# A helical minibinder against an archaeal DUF357 protein

The target was a DUF357 domain-containing protein from unclassified Candidatus Bathyarchaeota: MNSDNEVRPLVGRYISSIELALKDLKIRDSNSTLVEHNMELVIDAVKRYLSDAKYYQEIKKEAIALTSISYAEGLLDALRIMELVDFEWQRVDKS

The starting design was a 63-residue minibinder: SLEKLIERFRKELAKDGDDFSDTREIFRELSEALEEAESEEEYEVLINFMKAYGALVALRQLQ

Modelled complex:
Amino acid sequence: MNSDNEVRPLVGRYISSIELALKDLKIRDSNSTLVEHNMELVIDAVKRYLSDAKYYQEIKKEAIALTSISYAEGLLDALRIMELVDFEWQRVDKS
Amino acid sequence: SLEKLIERFRKELAKDGDDFSDTREIFRELSEALEEAESEEEYEVLINFMKAYGALVALRQLQ
């Protein structure tokens, strides 16, 4: 019974999805300087937690890697849902 | 435990404004729960919890 086998493939797929999303990400114009600034702070956080997830994955701490990348996905998806940024999630079909 | 995470999420939803100072604690709690999880369903619930938390933090930042 080893949860590491189920977590490790998930971490890689989430990392790949967020990397692709950031590569394709297009920032929509805003009529608010405050919104634009706060959006940049969120994007910076996405990048930091992505970097953390890759580090934790490298040192085999898969649970916290998954935690970090899941948090990053939530941050980024909030921006997409609010239509502040534009990208499409690449499908990750593995269970 | 999942019960602790649900209670923590409920507390975060009850906060007004940008008072999300305990991210390190919830990361620790989620990571511990993931290490104890034994099924894909448990993993999905915990993953979705953290995605929802990240979304909440972003929305609060954008207020």

The site lay across the target's helices. The binder's second helix covered target Ala63, Thr67 and Tyr71, while its third ran from the target's N-terminal end, past Glu73, to a hydrophobic patch around Val42, Leu75 and Met82.

All structures and binding outcomes here were predicted by computation, and none came from an assay. Each candidate was compared with its parent, the best design up to that point. Replacements were always in the binder, and the residues they touched belonged to the target.

## Along the third helix

The first candidate carried Ala55→Arg/Leu62→Ile. Ala55 had only grazed target Gly74, Leu75 and Ala78, while Leu62 lay against Asn38, Met39, Leu79, Met82 and Leu84. The pair was predicted to improve binding, and this design became the parent. Ile62 kept the same partners, whereas Arg55 rested on Gly74 and Ala78 and formed a salt bridge with Asp77. That charge pair was the likelier source of the gain, though it was not tested alone.

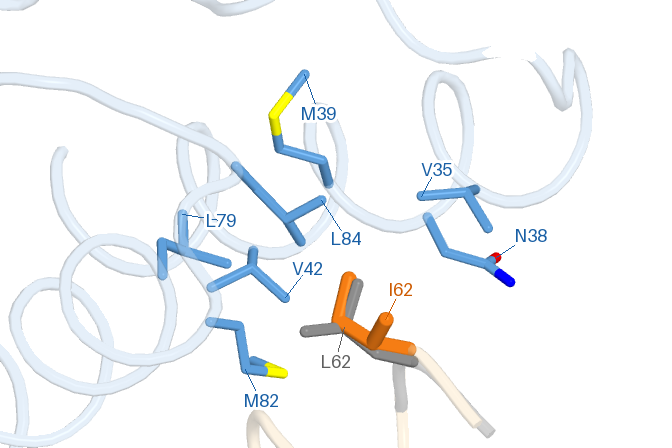
Leu62→Ile near target Met39, Leu79 and Met82, with the old side chain gray, the new one orange and target residues blue. Throughout, dashed lines are the polar contacts of just the one model drawn; the text goes by what most predictions agree on, which may be fewer bonds.

In Leu59→Val/Gln61→Ile, the leucine had brushed target Met82, and the glutamine had touched Val42 and hydrogen-bonded to Asn38. Predicted binding was essentially unchanged, so the parent stayed. Ile61 kept only the backbone hydrogen bond, but Val59 settled against Met82 and binder Ile62 reached Val42. Added packing may have offset the lost bond.

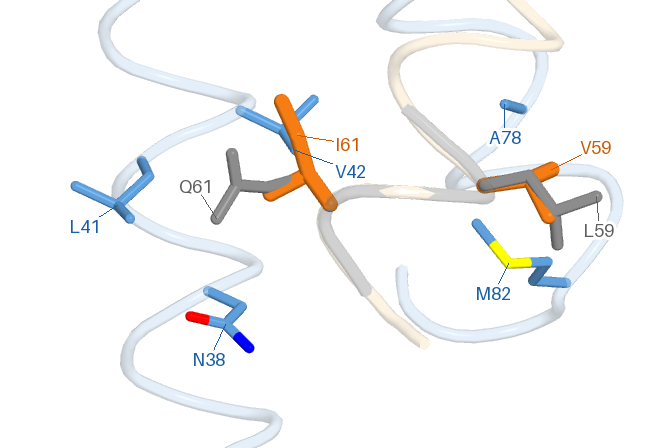
Gln61→Ile and Leu59→Val beside target Asn38, Val42 and Met82.

Tyr43→Phe/Ile47→Trp altered a tyrosine touching target Val7 and an isoleucine touching Tyr14 and Leu66. This candidate scored far below the parent. Phe43 shifted to Leu66, and Trp47 extended to Ile69 and Ser70, while binder Lys51 lost its contacts with Tyr14 and Ser70. The bulky indole probably displaced this useful neighbor.

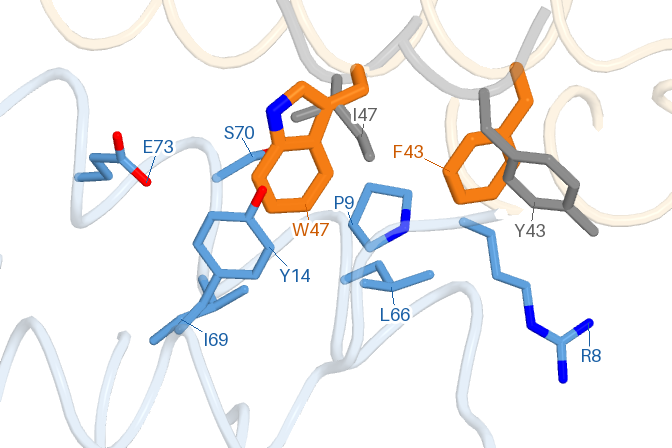
Ile47→Trp and Tyr43→Phe with target Tyr14, Leu66, Ile69 and Ser70.

Next came Arg55→Asn/Val57→Gln/Ala58→Ile. Arg55 had paired with target Asp77, Val57 had touched Tyr71 and Leu75, and Ala58 had sat against Val42 and Leu75. The combination was predicted to weaken binding greatly. No reliable bound arrangement emerged, so a lost salt bridge, a buried amide and crowding at position 58 remained conjectures.

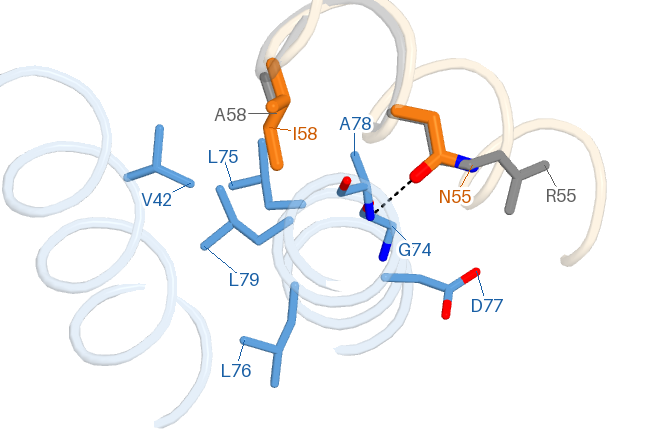
Arg55→Asn and Ala58→Ile with target Val42, Leu75 and Asp77.

## The second helix and its neighbors

Phe27→Tyr/Leu34→Phe/Glu38→Lys changed a ring lying among target Tyr49, Thr67, Ser68 and Tyr71, a leucine on Leu66, and a loop residue with no stable partner. It scored below the parent. Tyr27 hydrogen-bonded to Ser68 but left Tyr71, Phe34 added Ala63 and Thr67, and Lys38 stayed free. The new bond may not have repaid the lost aromatic contact.

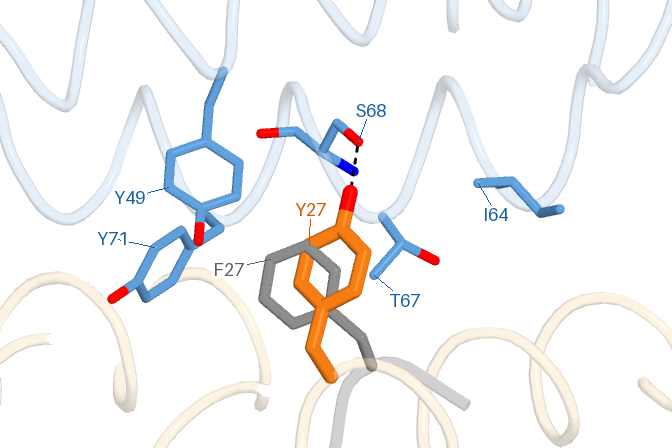
Phe27→Tyr among target Tyr49, Thr67, Ser68 and Tyr71.

In Thr23→Arg/Tyr43→Ile/Leu59→Ile, the tyrosine had rested on target Val7, while Thr23 and Leu59 had scarcely reached Tyr71 and Met82, respectively. Together the replacements were predicted to strengthen binding, and all were carried forward. Arg23 now lay against Tyr71, Ile59 against Met82, and Ile43 against Glu6 and Val7. The backbone of binder Leu34 also hydrogen-bonded to Ser3. A closer fit at several points apparently outweighed the approach of binder Glu40 to the like-charged Glu6.

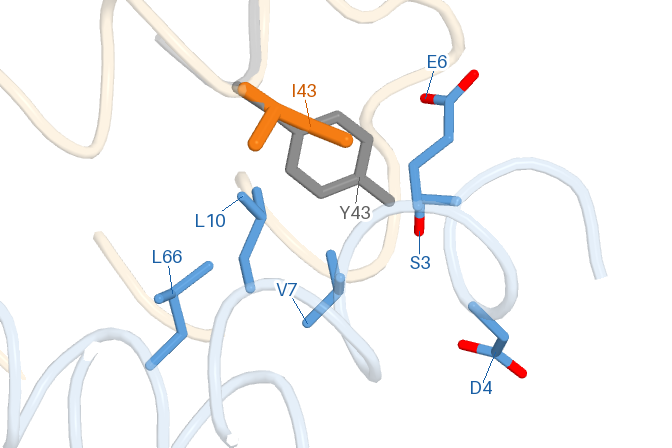
Tyr43→Ile near target Ser3, Glu6 and Val7.

Phe27→Trp/Leu34→Val enlarged the ring beside target Tyr49 and Tyr71 and shortened the leucine on Ala63 and Leu66. The pair was predicted to impair binding. Trp27 kept its partners, but Val34 exchanged Leu66 for Val7, and binder Ile43 lost Glu6. Valine may have been too short to fill the leucine's place.

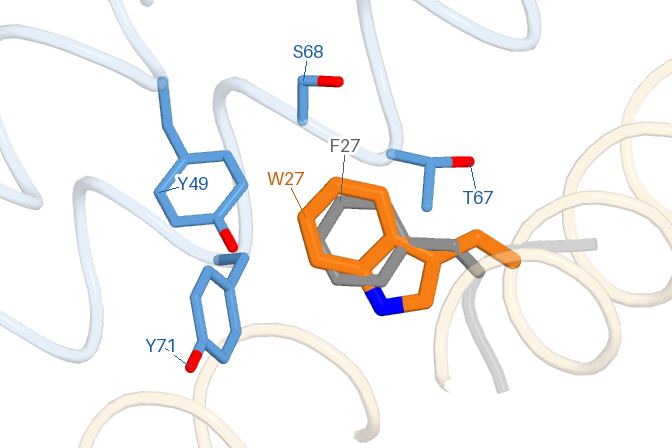
Phe27→Trp with target Tyr49, Thr67, Ser68 and Tyr71.

Both residues changed in Leu34→Met/Ile47→Val had touched target Leu66, with Leu34 also engaging Ser3 and Ala63, and Ile47 meeting Tyr14. The candidate scored below its parent. Val47 retained both partners, while Met34 kept only Leu66, suggesting that the flexible methionine seated the helix end less well.

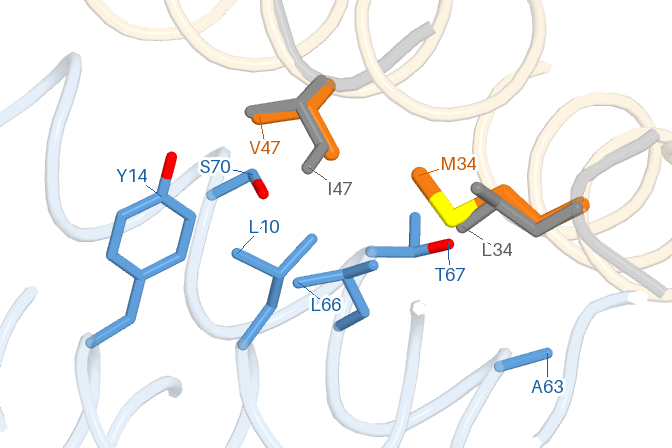
Leu34→Met and Ile47→Val near target Tyr14, Ala63 and Leu66.

## Around target Asp77 and Leu75

Ala37→Tyr/Arg55→Phe/Gln61→Asn involved a loop alanine skimming target Asn2 and Ser3, the arginine paired with Asp77, and the glutamine on Asn38 and Val42. Predicted binding weakened sharply. Phe55 touched Asp77, Ala78 and Ile81 without a salt bridge, Asn61 kept only its backbone bond, and Tyr37 found no lasting partner. Binder Leu34 also lost Ser3 and Leu66. The missing polar interactions probably contributed.

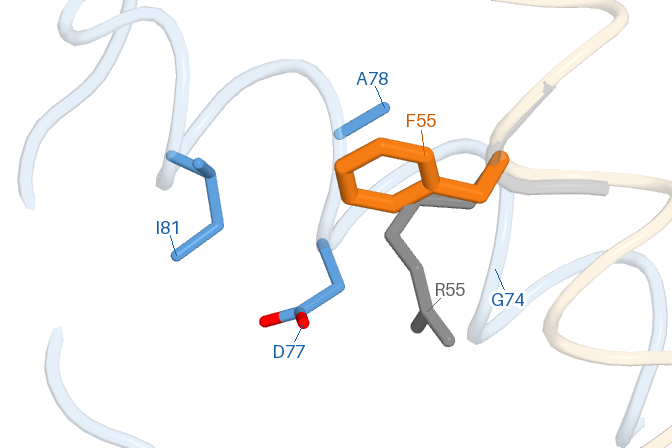
Arg55→Phe beside target Asp77, Ala78 and Ile81.

Arg55→Phe/Ala58→Phe combined the same replacement opposite target Asp77 with one at the alanine on Val42 and Leu75. It scored far below the parent. Phe58 reached Ala78, Leu79, Met82 and Leu84, but the salt bridge vanished, binder Val57 left Leu75, Phe27 left Ser68, and Gln61 lost its backbone bond to Asn38. A ring in place of a methyl group may have levered the binder out of position.

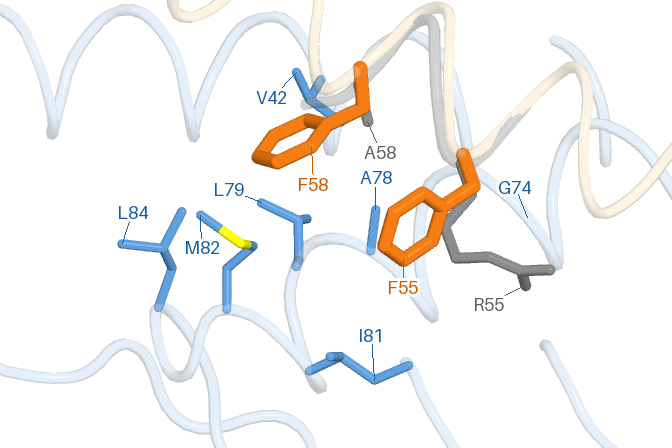
Ala58→Phe and Arg55→Phe with target Val42, Ala78, Ile81 and Met82.

Before Phe27→Leu/Lys51→Phe/Gln61→Asn, the lysine had hydrogen-bonded to target Tyr14 and paired with Glu73, Phe27 had lain over Thr67 and Ser68 beside Tyr49 and Tyr71, and Gln61 had held Asn38. These replacements were predicted to impair binding. Phe51 lay on Glu73, Gly74 and Asp77 with neither polar bond. Leu27 kept the tyrosines and made a backbone bond to Thr67, whose bond to binder Ser31 disappeared, and Asn61 held Asn38 by backbone alone. An uncharged ring likely suited the acidic surface poorly.

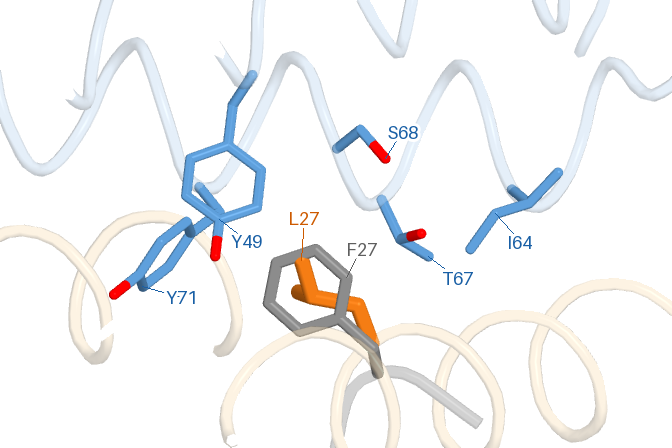
Phe27→Leu among target Tyr49, Thr67 and Tyr71.

Ser39→Pro/Val57→Leu changed a loop serine just within reach of target Glu6 and a valine on Leu75. A large loss of binding was predicted. Pro39 had no stable contact, Leu57 lay on Tyr71 instead, and binder Ile62 traded Met39 and Leu79 for Val42. Either the stiffer loop or the longer side chain could have shifted the third helix.

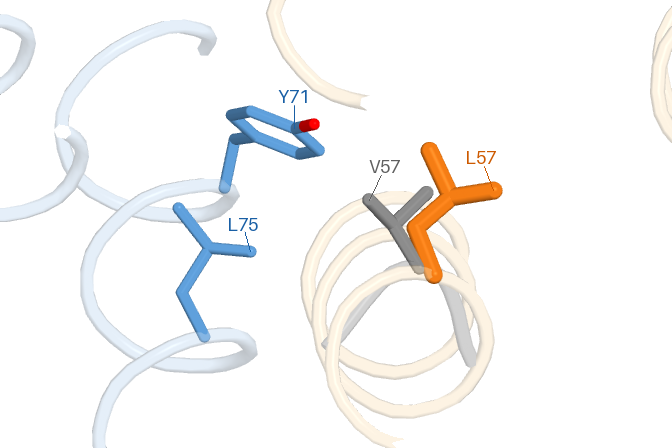
Val57→Leu with target Tyr71 and Leu75.

Leu34→Gln/Ala58→Lys put polar groups where leucine had met target Ala63 and Leu66, and alanine Val42 and Leu75. The candidate scored far below the parent. It could not be placed on the target with confidence, plausibly because an amide and a long charged chain were costly to bury against nonpolar surfaces.

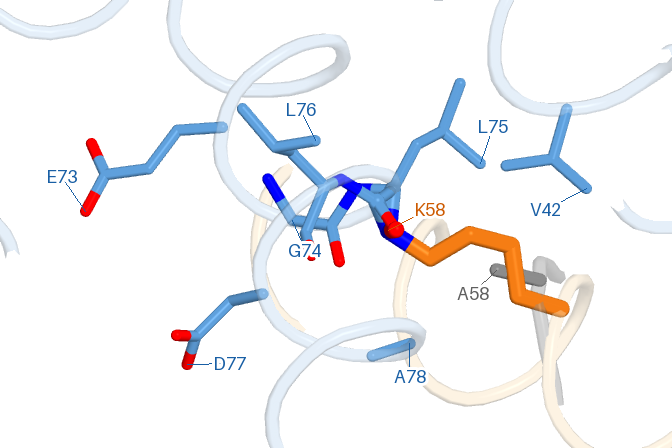
Ala58→Lys near target Val42, Leu75 and Ala78.

## The periphery and the surface around target Tyr71

Arg8→Glu/Asp18→Val altered residues in the binder's first helix and the following loop, neither in regular contact with the target. This candidate scored above the parent and succeeded it. Both new residues also lacked stable target contacts, although binder Arg23 gained a hydrogen bond to Tyr49. An indirect effect was possible, but the contacts did not establish one.

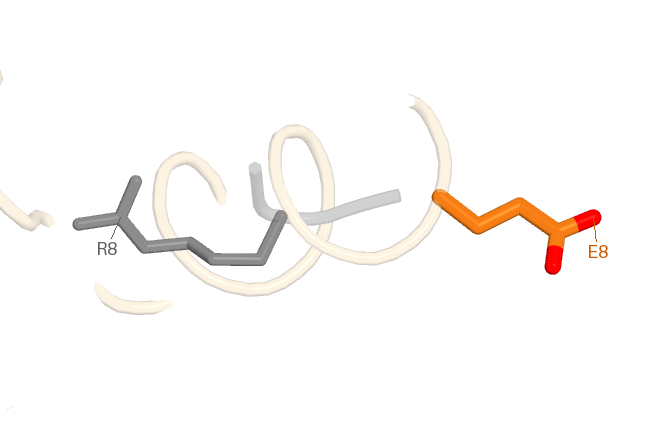
Arg8→Glu, with the old binder overlaid on the new pose and no target residue near enough to draw.

In Arg23→Glu/Met50→Arg, the arginine had engaged target Tyr49 and Tyr71, and the methionine had covered Thr67, Ser70 and Tyr71. The pair was predicted to impair binding severely. Glu23 hydrogen-bonded to Tyr71 rather than Tyr49, and Arg50 kept the methionine's partners. Burying a charge there without an acidic partner was a likely cost.

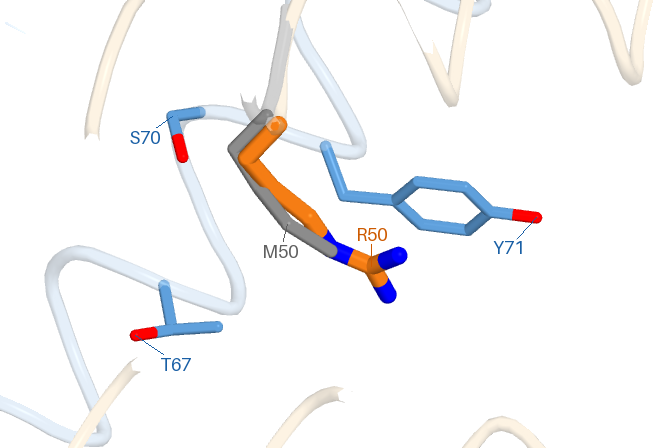
Met50→Arg against target Thr67, Ser70 and Tyr71.

Ala37→Gly/Glu40→Pro replaced an alanine grazing target Ser3 and the glutamate beside Glu6. Binding was predicted to weaken. Pro40 removed the like-charge pairing but hardly met Glu6, and Gly37 had no steady partner. Binder Ser31 lost its bond to Thr67, Leu34 left Leu66, and Ile43 left Glu6, perhaps because the backbone around the loop had changed.

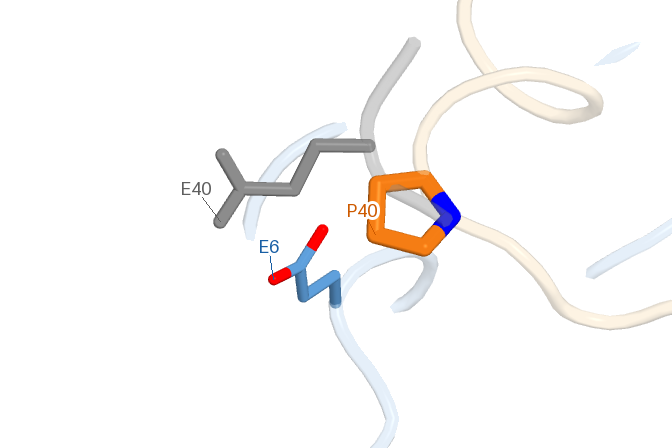
Glu40→Pro beside target Glu6.

Arg23→Val/Leu30→Lys/Glu35→Phe changed the arginine on target Tyr49 and Tyr71, a leucine brushing Thr67, and a glutamate on Ala63. It scored below the parent. All three new side chains made only glancing contact. Gains elsewhere, including a backbone bond from binder Ala37 to Ser3, seemingly failed to make up for the lost packing and the bond to Tyr49.

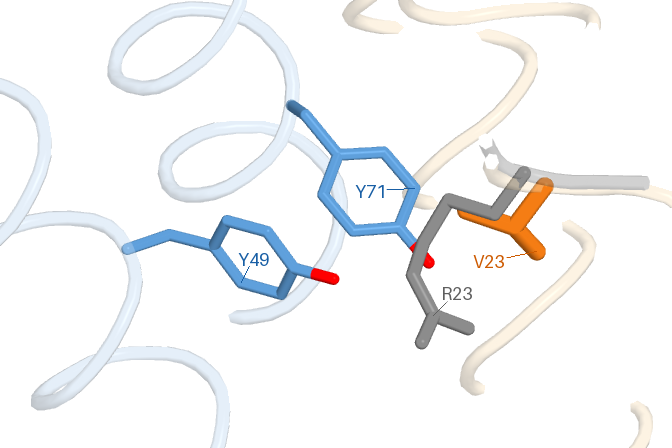
Arg23→Val with target Tyr49 and Tyr71.

Glu40→Pro/Tyr53→Phe again replaced the neighbor of target Glu6, and removed a hydroxyl from a ring on Tyr71. This was predicted to weaken binding. Phe53 kept Tyr71, Pro40 only skimmed Glu6, and binder Glu35 gained a backbone bond to Ser3. The contacts offered no clear explanation, though both candidates with Pro40 had now fallen behind.

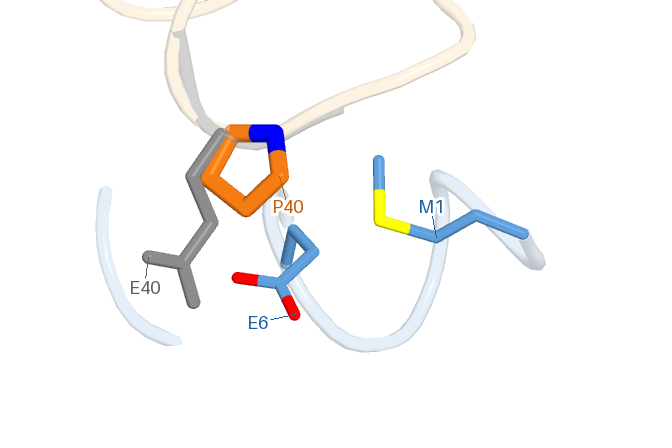
Glu40→Pro near target Met1 and Glu6.

In Ile43→Arg/Ala58→Gly, the isoleucine had touched target Glu6, and the alanine Val42 and Leu75. The parent scored above this candidate. Arg43 met Glu6 without forming a salt bridge, Gly58 made only faint contacts, and binder Leu34 left Ala63. Removing the methyl group may have left a gap that new packing by binder Ile59 and Ile62 did not offset.

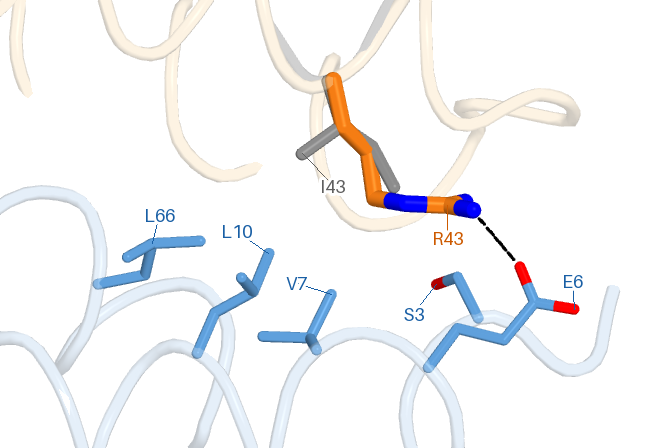
Ile43→Arg near target Ser3, Glu6 and Val7.

## The interface as a whole

The best design combined Arg8→Glu/Asp18→Val/Thr23→Arg/Tyr43→Ile/Ala55→Arg/Leu59→Ile/Leu62→Ile. It scored far above the start, and its interface was predicted with confidence.

Its sequence was: SLEKLIEEFRKELAKDGVDFSDRREIFRELSEALEEAESEEEIEVLINFMKAYGRLVAIRQIQ

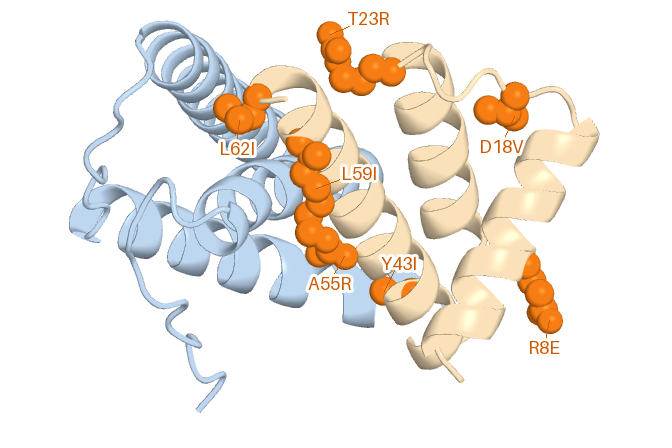
The final complex, with the target pale blue, the binder pale orange and side chains that differ from the start as orange spheres.

Because replacements always came in groups, preferences at single positions remained inferences. The predictions favored a closely fitted nonpolar face on the binder: Phe27 and Met50 around target Thr67 and Tyr71, Leu34 and Ile47 on Leu66, Val57 and the small Ala58 on Leu75, and isoleucines 59 and 62 by Met82. Around this face they favored long polar side chains with matching target partners: Lys51 with Glu73 and Tyr14, Arg55 with Asp77, and Arg23 with Tyr49. Position 61 appeared to accept glutamine or isoleucine, both of which reached target Val42.

The predictions disfavored candidates that added bulk at binder positions 47, 57 or 58, put charge at 50 or 58, or gave up either salt bridge. Those that replaced Phe27 or Leu34, stripped Ala58 to glycine, or introduced proline near the start of the third helix also fared worse, often despite gaining new contacts.